# A nanobody against a Lactobacillus DUF2922 protein

## The starting design

The starting design is a 114-residue nanobody (VHH) modelled against a DUF2922 domain-containing protein from Lactobacillus.

Target sequence: MKKVLKLKFKTAENKTSMITVRYPKENLAADVVKAAMQKIVDADSFEKNGVKVYAKIVGAEYYTTQTDDIFASDAKAE

Starting nanobody: DVQLQESGGGLVQAGGSLRLSCAASGSLLSAFMVGWWRQAPGKEREFVARILGPGNARLADSVKGRFTISIDSAENTLALQMNRLKPEDTAVYYCFALDEGEYWGQGTQVTVSS

Co-folded model of the target and the binder:
């Protein structure tokens, strides 16, 4: 299983942007996560094509995925 | 409460390197965010680098490729390795931690001469 923390934002053009935190600290309080996200928004240091990437806070979530392989091919060349 | 103390600043010629270190009174691994901000004379404090947990480091675009941020968990220190320094990197560098509150160090001066 993989567990990540997704910090969800909107760009200055109101498009979706997100930070995925691998190996997150568990049981983070909402206020702590929001304070970190506000610090990221206030930093104003991340633009792509002249558009601020982390302009608005949308929310945060723990996201857990599980993969059960049925089949996997060997990728090595002979 | 977390107390933060920076060290490693100083005067260096352009193209040179410095390594800043930040000692913490509490566990850096228990903080949600740690990082470095800097402030040049007459400017606002600006973001340099942060860590949101193991493997989740981010650098400001202006320093990407030149600076590296890391945590030494054994010594409980936050480091900023600064390579290929430019005069524009001249500033007071502040260690930052966010847990239940925001904690700042007193700052260490970095001066890059041409």
């Amino acid at each position: 299983m993989k567990k990540v923390l997704k910090l969800k934002f909107k760009t200055a053009e109101n498009k979706t942007s997100m930070i995925t935190v691998r190996y997150p600290k568990e049981n983070l309080a909402a206020d702590v996560v929001k304070a970190a996200m506000q610090k990221i928004v206030d930093a104003d240091s991340f633009e792509k094509n002249g558009v601020k990437v982390y302009a608005k806070i949308v929310g945060a979530e723990y996201y857990t995925t599980q993969t059960d392989d049925i089949f996997a091919s060997d990728a090595k060349a002979e | 409460d977390v107390q933060l103390q920076e060290s490693g600043g100083g005067l260096v010629q352009a193209g040179g390197s410095l390594r800043l270190s930040c000692a913490a009174s509490g566990s850096l691994l228990s903080a949600f965010m740690v990082g470095w901000w800097r402030q040049a004379p007459g400017k606002e404090r600006e973001f340099v680098a942060r860590i949101l947990g193991p493997g989740n480091a981010r650098l400001a675009d202006s320093v990407k490729g030149r600076f590296t941020i890391s945590i030494d968990s054994a010594e409980n220190t936050l480091a900023l390795q600064m390579n290929r320094l430019k005069p524009e990197d001249t500033a007071v560098y502040y260690c930052f931690a966010l847990d239940e509150g925001e904690y700042w160090g007193q700052g260490t001066q970095v001066t890059v001469s041409s």

Every structure here is predicted, and every binding outcome is computed from those structures rather than measured. Numbering is sequential along each chain, with no antibody scheme.

The nanobody lies across a target helix and the neighbouring strands and loops. In CDR1, Phe32 sits among target Leu5, Leu28, Val32, Val33 and Ala36, while Met33 meets target Ala36 and Ile40. CDR2 reaches target Val21, Ile40 and Phe46. CDR3 rests against the helix and forms salt bridges with target Lys25 and Lys39. From the framework, Trp37 touches target Lys39, and Phe47 covers target Ala43 and Phe46.

Each mutant is made from, and compared with, the running best, initially this design.

## L52R

L52R, in CDR2, gives a predicted loss. Leu52 rests against target Val21, whereas the arginine mutant cannot be placed reliably. A long, charged side chain probably suits this nonpolar strand surface poorly.

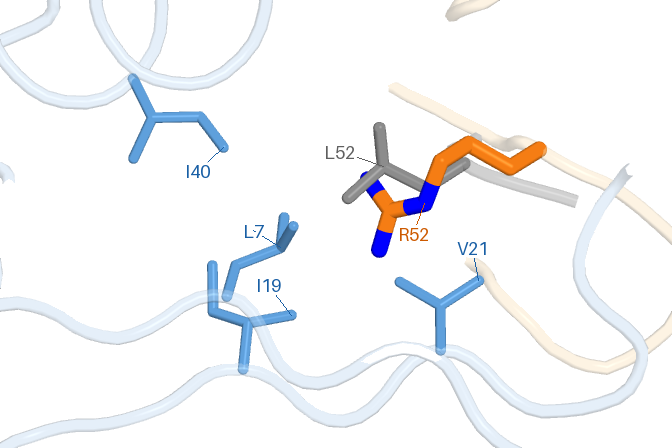
L52R near target Leu7, Ile19, Val21 and Ile40, with the old side chain gray, the new one orange and target residues blue. Only one of the repeated predictions is pictured each time, with dashes for its possible hydrogen bonds; some don't hold up in repeat predictions, and the text doesn't count them.

## L52T

With L52T, predicted binding is about unchanged, so leucine stays. The nanobody adopts a different pose, in which Thr52 trades target Val21 for Ile19 and Tyr54, hydrogen-bonding to the tyrosine. These new contacts may compensate for the old one.

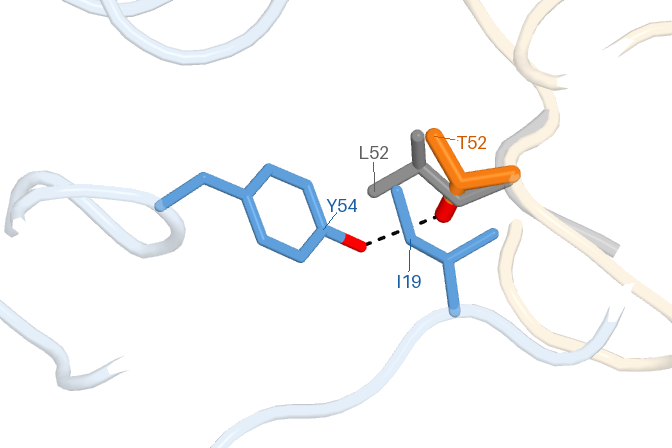
L52T with target Ile19 and Tyr54.

## E100W

A large predicted loss follows E100W in CDR3. Glu100 only grazes target Val32, yet the mutant has no dependable pose. So slight a contact does not explain the result, though the bulky indole might crowd the helix or reshape the loop.

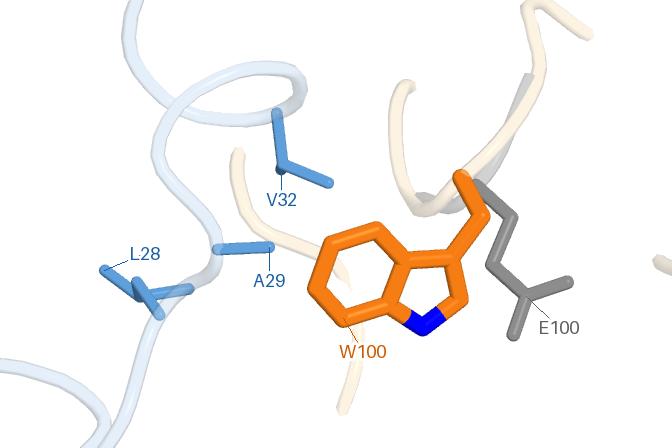
E100W with target Leu28, Ala29 and Val32.

## S30R

S30R, in CDR1, is predicted to be neutral and is not kept. Ser30 has a backbone hydrogen bond with target Lys25, while Arg30 lies against target Tyr23 in a shifted pose. Binder Leu29 and Leu52 gain contacts as Met33, Phe47 and Arg50 lose some, apparently an even exchange.

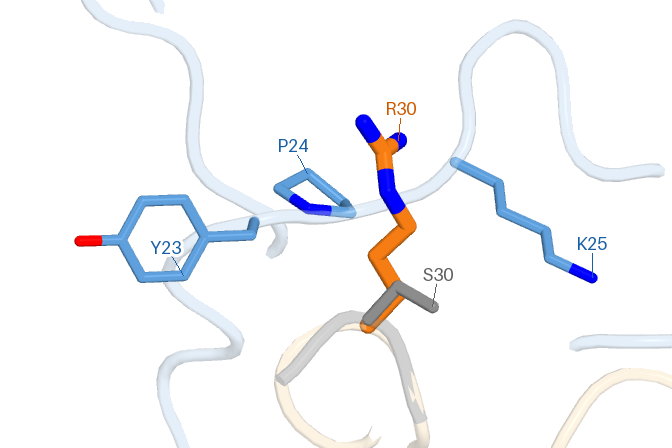
S30R with target Tyr23, Pro24 and Lys25.

## D99N

The CDR3 edit D99N leaves the prediction about level, and aspartate stays. Its salt bridge to target Lys25 disappears, with the neutral Asn99 merely brushing target Lys25 and Ala36. The pose shifts, pulling binder Met33 off the helix but bringing Leu29 to target Tyr23 and Leu52 to target Ile19 and Ile40, which may offset the cost.

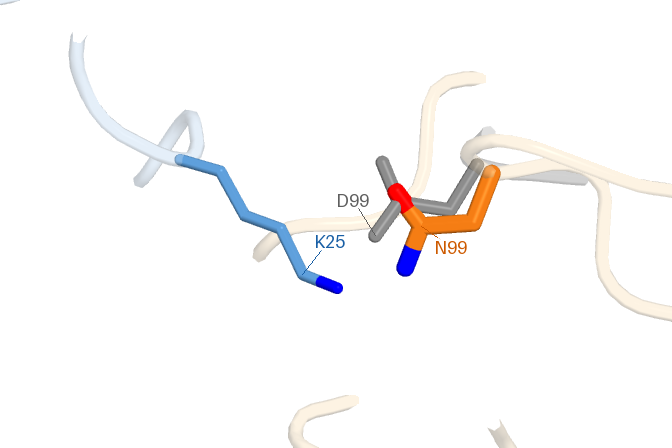
D99N with target Lys25.

## E102S

Little changes in the prediction with E102S, also in CDR3, and it is not adopted. Glu102 lies along target Lys39 and pairs with its charge, while the shorter serine makes no lasting contact. This salt bridge seems dispensable, perhaps because water competes well for both charges.

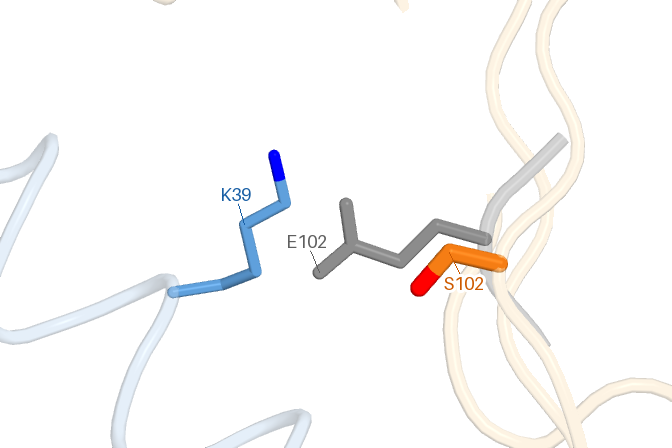
E102S with target Lys39.

## L98K

L98K, in CDR3, brings a large predicted loss. Leu98 covers Val32, Ala35 and Ala36 on the target helix, and with lysine no trustworthy pose emerges. Those nonpolar side chains offer a charge no partner, so burying one is likely costly.

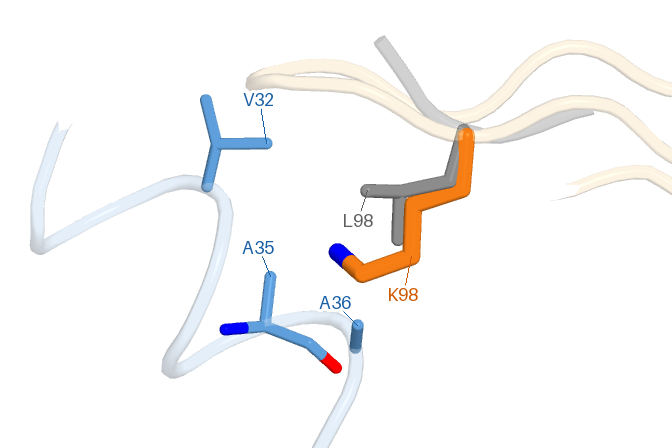
L98K with target Val32, Ala35 and Ala36.

## F32D

For F32D in CDR1, the predicted loss is large. The phenyl ring occupies the hydrophobic patch of target Leu5, Leu28, Val32, Val33 and Ala36, and the mutant's placement is uncertain. Aspartate presumably both leaves space unfilled and puts a charge in oily surroundings.

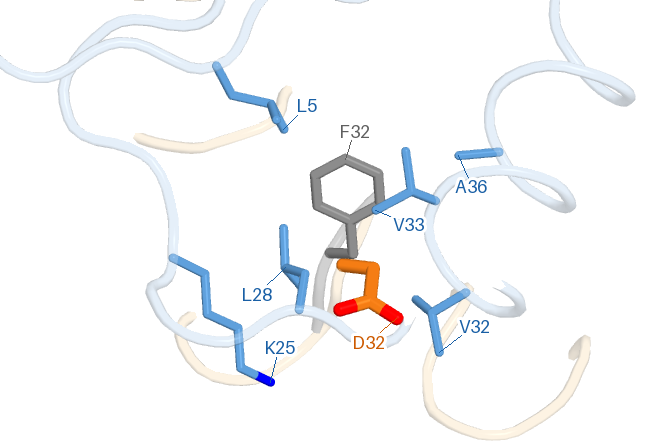
F32D with target Leu5, Lys25, Leu28, Val32, Val33 and Ala36.

## F32Y

F32Y produces a predicted loss. Tyrosine keeps the ring that meets the target's hydrophobic patch and adds only a hydroxyl, yet the pose becomes unreliable. The patch may lack room or a hydrogen-bond partner for that group.

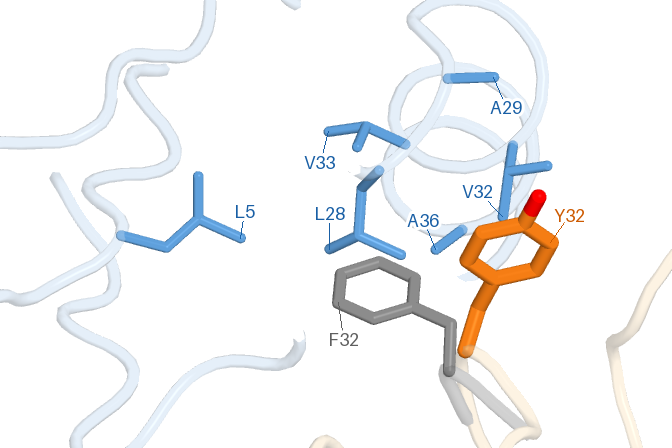
F32Y with target Leu5, Leu28, Ala29, Val32, Val33 and Ala36.

## S30Q

S30Q yields a predicted gain and becomes the running best. Gln30 keeps the backbone hydrogen bond that serine made with target Lys25. The longer polar side chain adds no evident interaction, so the contacts leave the gain unexplained.

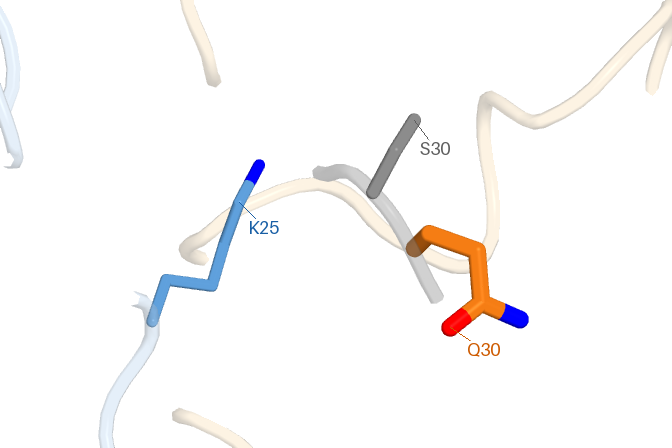
S30Q with target Lys25.

## G55S

G55S, in CDR2, is a predicted gain, carried forward alongside S30Q. Neither glycine nor serine touches the target consistently. Serine allows fewer backbone conformations and might steady the loop, although the contacts cannot show this.

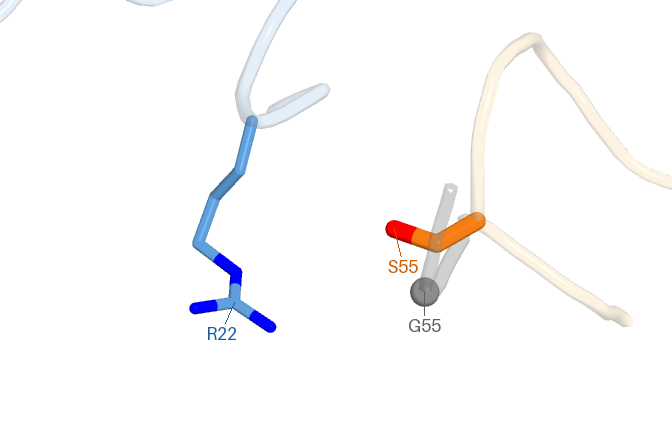
G55S with target Arg22.

## L52W

L52W causes a large predicted loss. Leucine's contact with target Val21 gives way to a complex with no well-defined pose. Since threonine is tolerated here and arginine is not, limited space is a plausible common explanation.

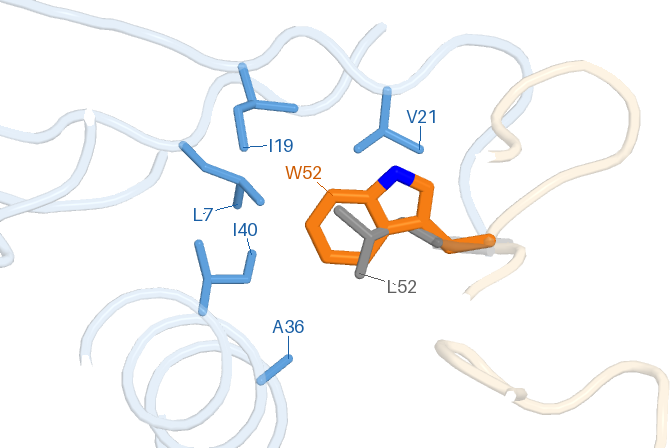
L52W with target Leu7, Ile19, Val21, Ala36 and Ile40.

## D99N with S30Q and G55S present

On this running best, D99N gives a predicted loss. Again the salt bridge to target Lys25 goes and the pose shifts. Despite some new contacts, binder Gln30 loses its backbone bond to that lysine, Phe32 leaves target Val32, and Met33 leaves target Ala36. An edit that is neutral in one background can be costly in another.

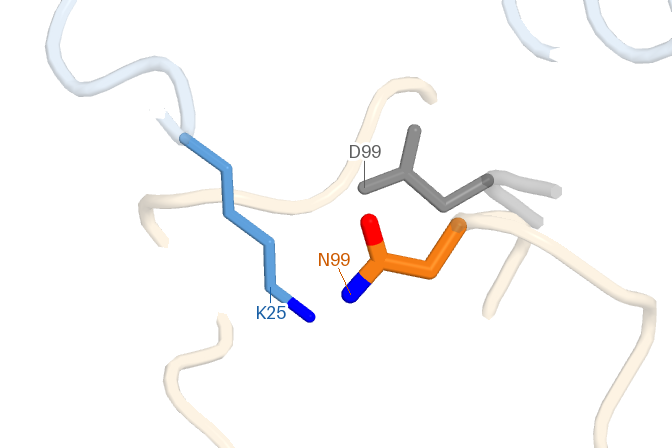
D99N beside target Lys25.

## Q30E

Q30E makes no appreciable predicted difference, so glutamine remains. Only a faint touch on target Lys25 replaces the backbone hydrogen bond, while binder Trp37 picks up target Ala43. Placing an acid near a lysine does not guarantee a salt bridge.

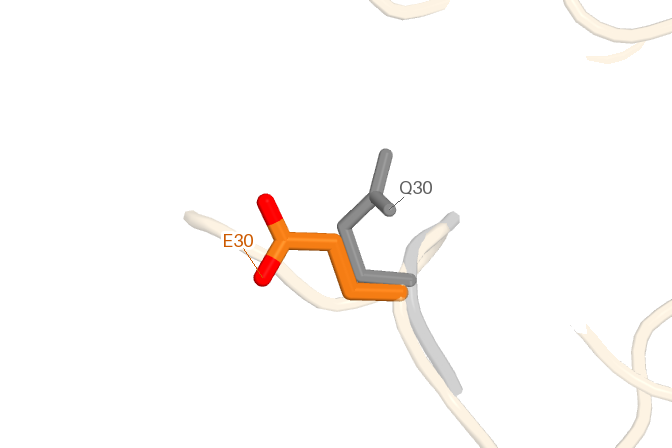
Close-up of Q30E.

## G53A

A predicted gain comes with G53A in CDR2, which joins S30Q and G55S in the running best. Gly53 skims target Val21 through Pro24, whereas Ala53 settles against target Lys25. Elsewhere, binder Asp61 gains a hydrogen bond to the backbone of target Glu47, and binder Phe32 loses a contact with target Leu7. The added methyl may improve the fit or restrain the loop.

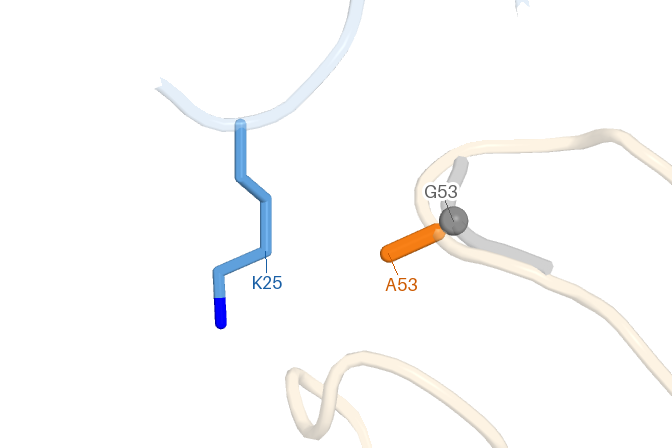
G53A with target Lys25.

## M33E

M33E, in CDR1, results in a large predicted loss. Met33 spans target Ala36, Lys39 and Ile40, but Glu33 has only a glancing contact with target Phe46. Binder Phe32, Asp61 and Phe96 lose contacts too. A carboxylate probably cannot replace methionine's flexible, nonpolar cover of the helix.

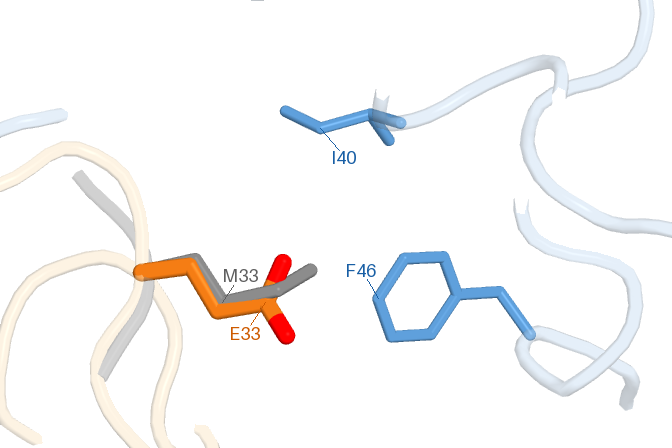
M33E with target Ile40 and Phe46.

## L98Q

The prediction holds steady with L98Q, and leucine is retained. Gln98 preserves the contacts with target Ala35 and Ala36 and hydrogen-bonds to the backbone of target Val32 and Ala36. Other contacts rearrange: binder Arg50 pairs with target Asp44, while binder Phe47 leaves target Phe46. Set beside L98K, this suggests that the site accepts a neutral polar group more readily than a positive charge.

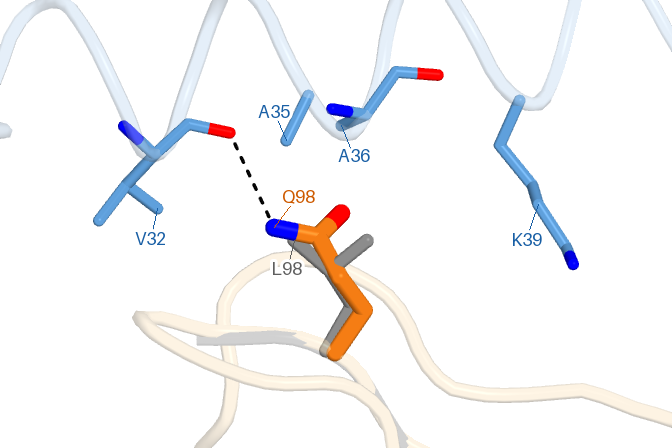
L98Q with target Val32, Ala35, Ala36 and Lys39.

## F96Y

F96Y, in CDR3, leads to a predicted loss. Phe96 leans on target Lys39, while Tyr96 finds no stable partner. The pose shifts, and binder Phe32 comes away from target Leu28 and Val32. Accommodating the hydroxyl may disturb the hydrophobic core by more than new CDR1 contacts with target Tyr23 can repay.

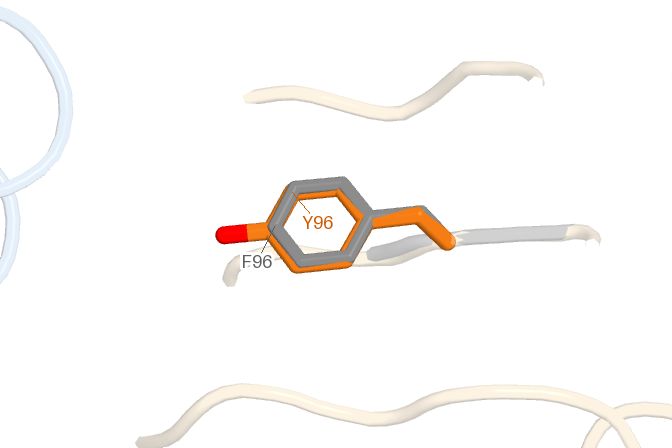
Close-up of F96Y.

## The final design

The best design overall combines S30Q, G55S and G53A: DVQLQESGGGLVQAGGSLRLSCAASGSLLQAFMVGWWRQAPGKEREFVARILAPSNARLADSVKGRFTISIDSAENTLALQMNRLKPEDTAVYYCFALDEGEYWGQGTQVTVSS

It shows a large predicted gain over the start, with moderate confidence in the modelled interface.

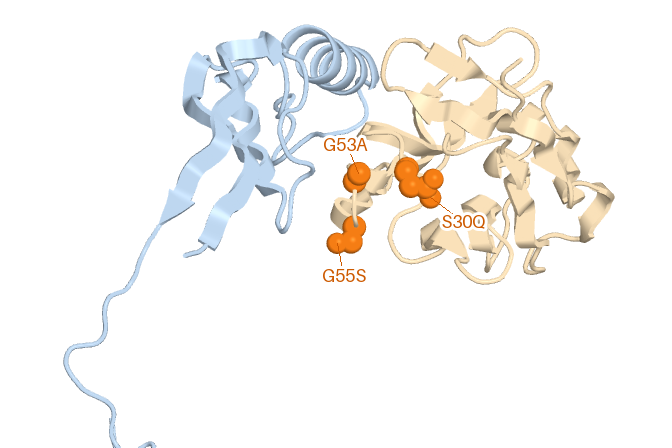
The final complex, with the target pale blue, the binder pale orange and side chains that differ from the start as orange spheres.

## What this target wants from a binder

The predictions favor nonpolar cover for the target helix and its adjoining patch: phenylalanine at binder positions 32 and 96, methionine at 33, and leucine or glutamine at 98. Against the target strand, binder position 52 appears to need a modestly sized side chain.

Around target Lys25, they favor binder Gln30, Ala53 and Asp99, with Ser55 nearby in CDR2, although glutamate does about as well at 30. The salt bridge from binder Glu102 seems optional.

They disfavor acids at binder positions 32 and 33, lysine at 98, arginine or tryptophan at 52, tryptophan at 100, and even an added hydroxyl on Phe32 or Phe96.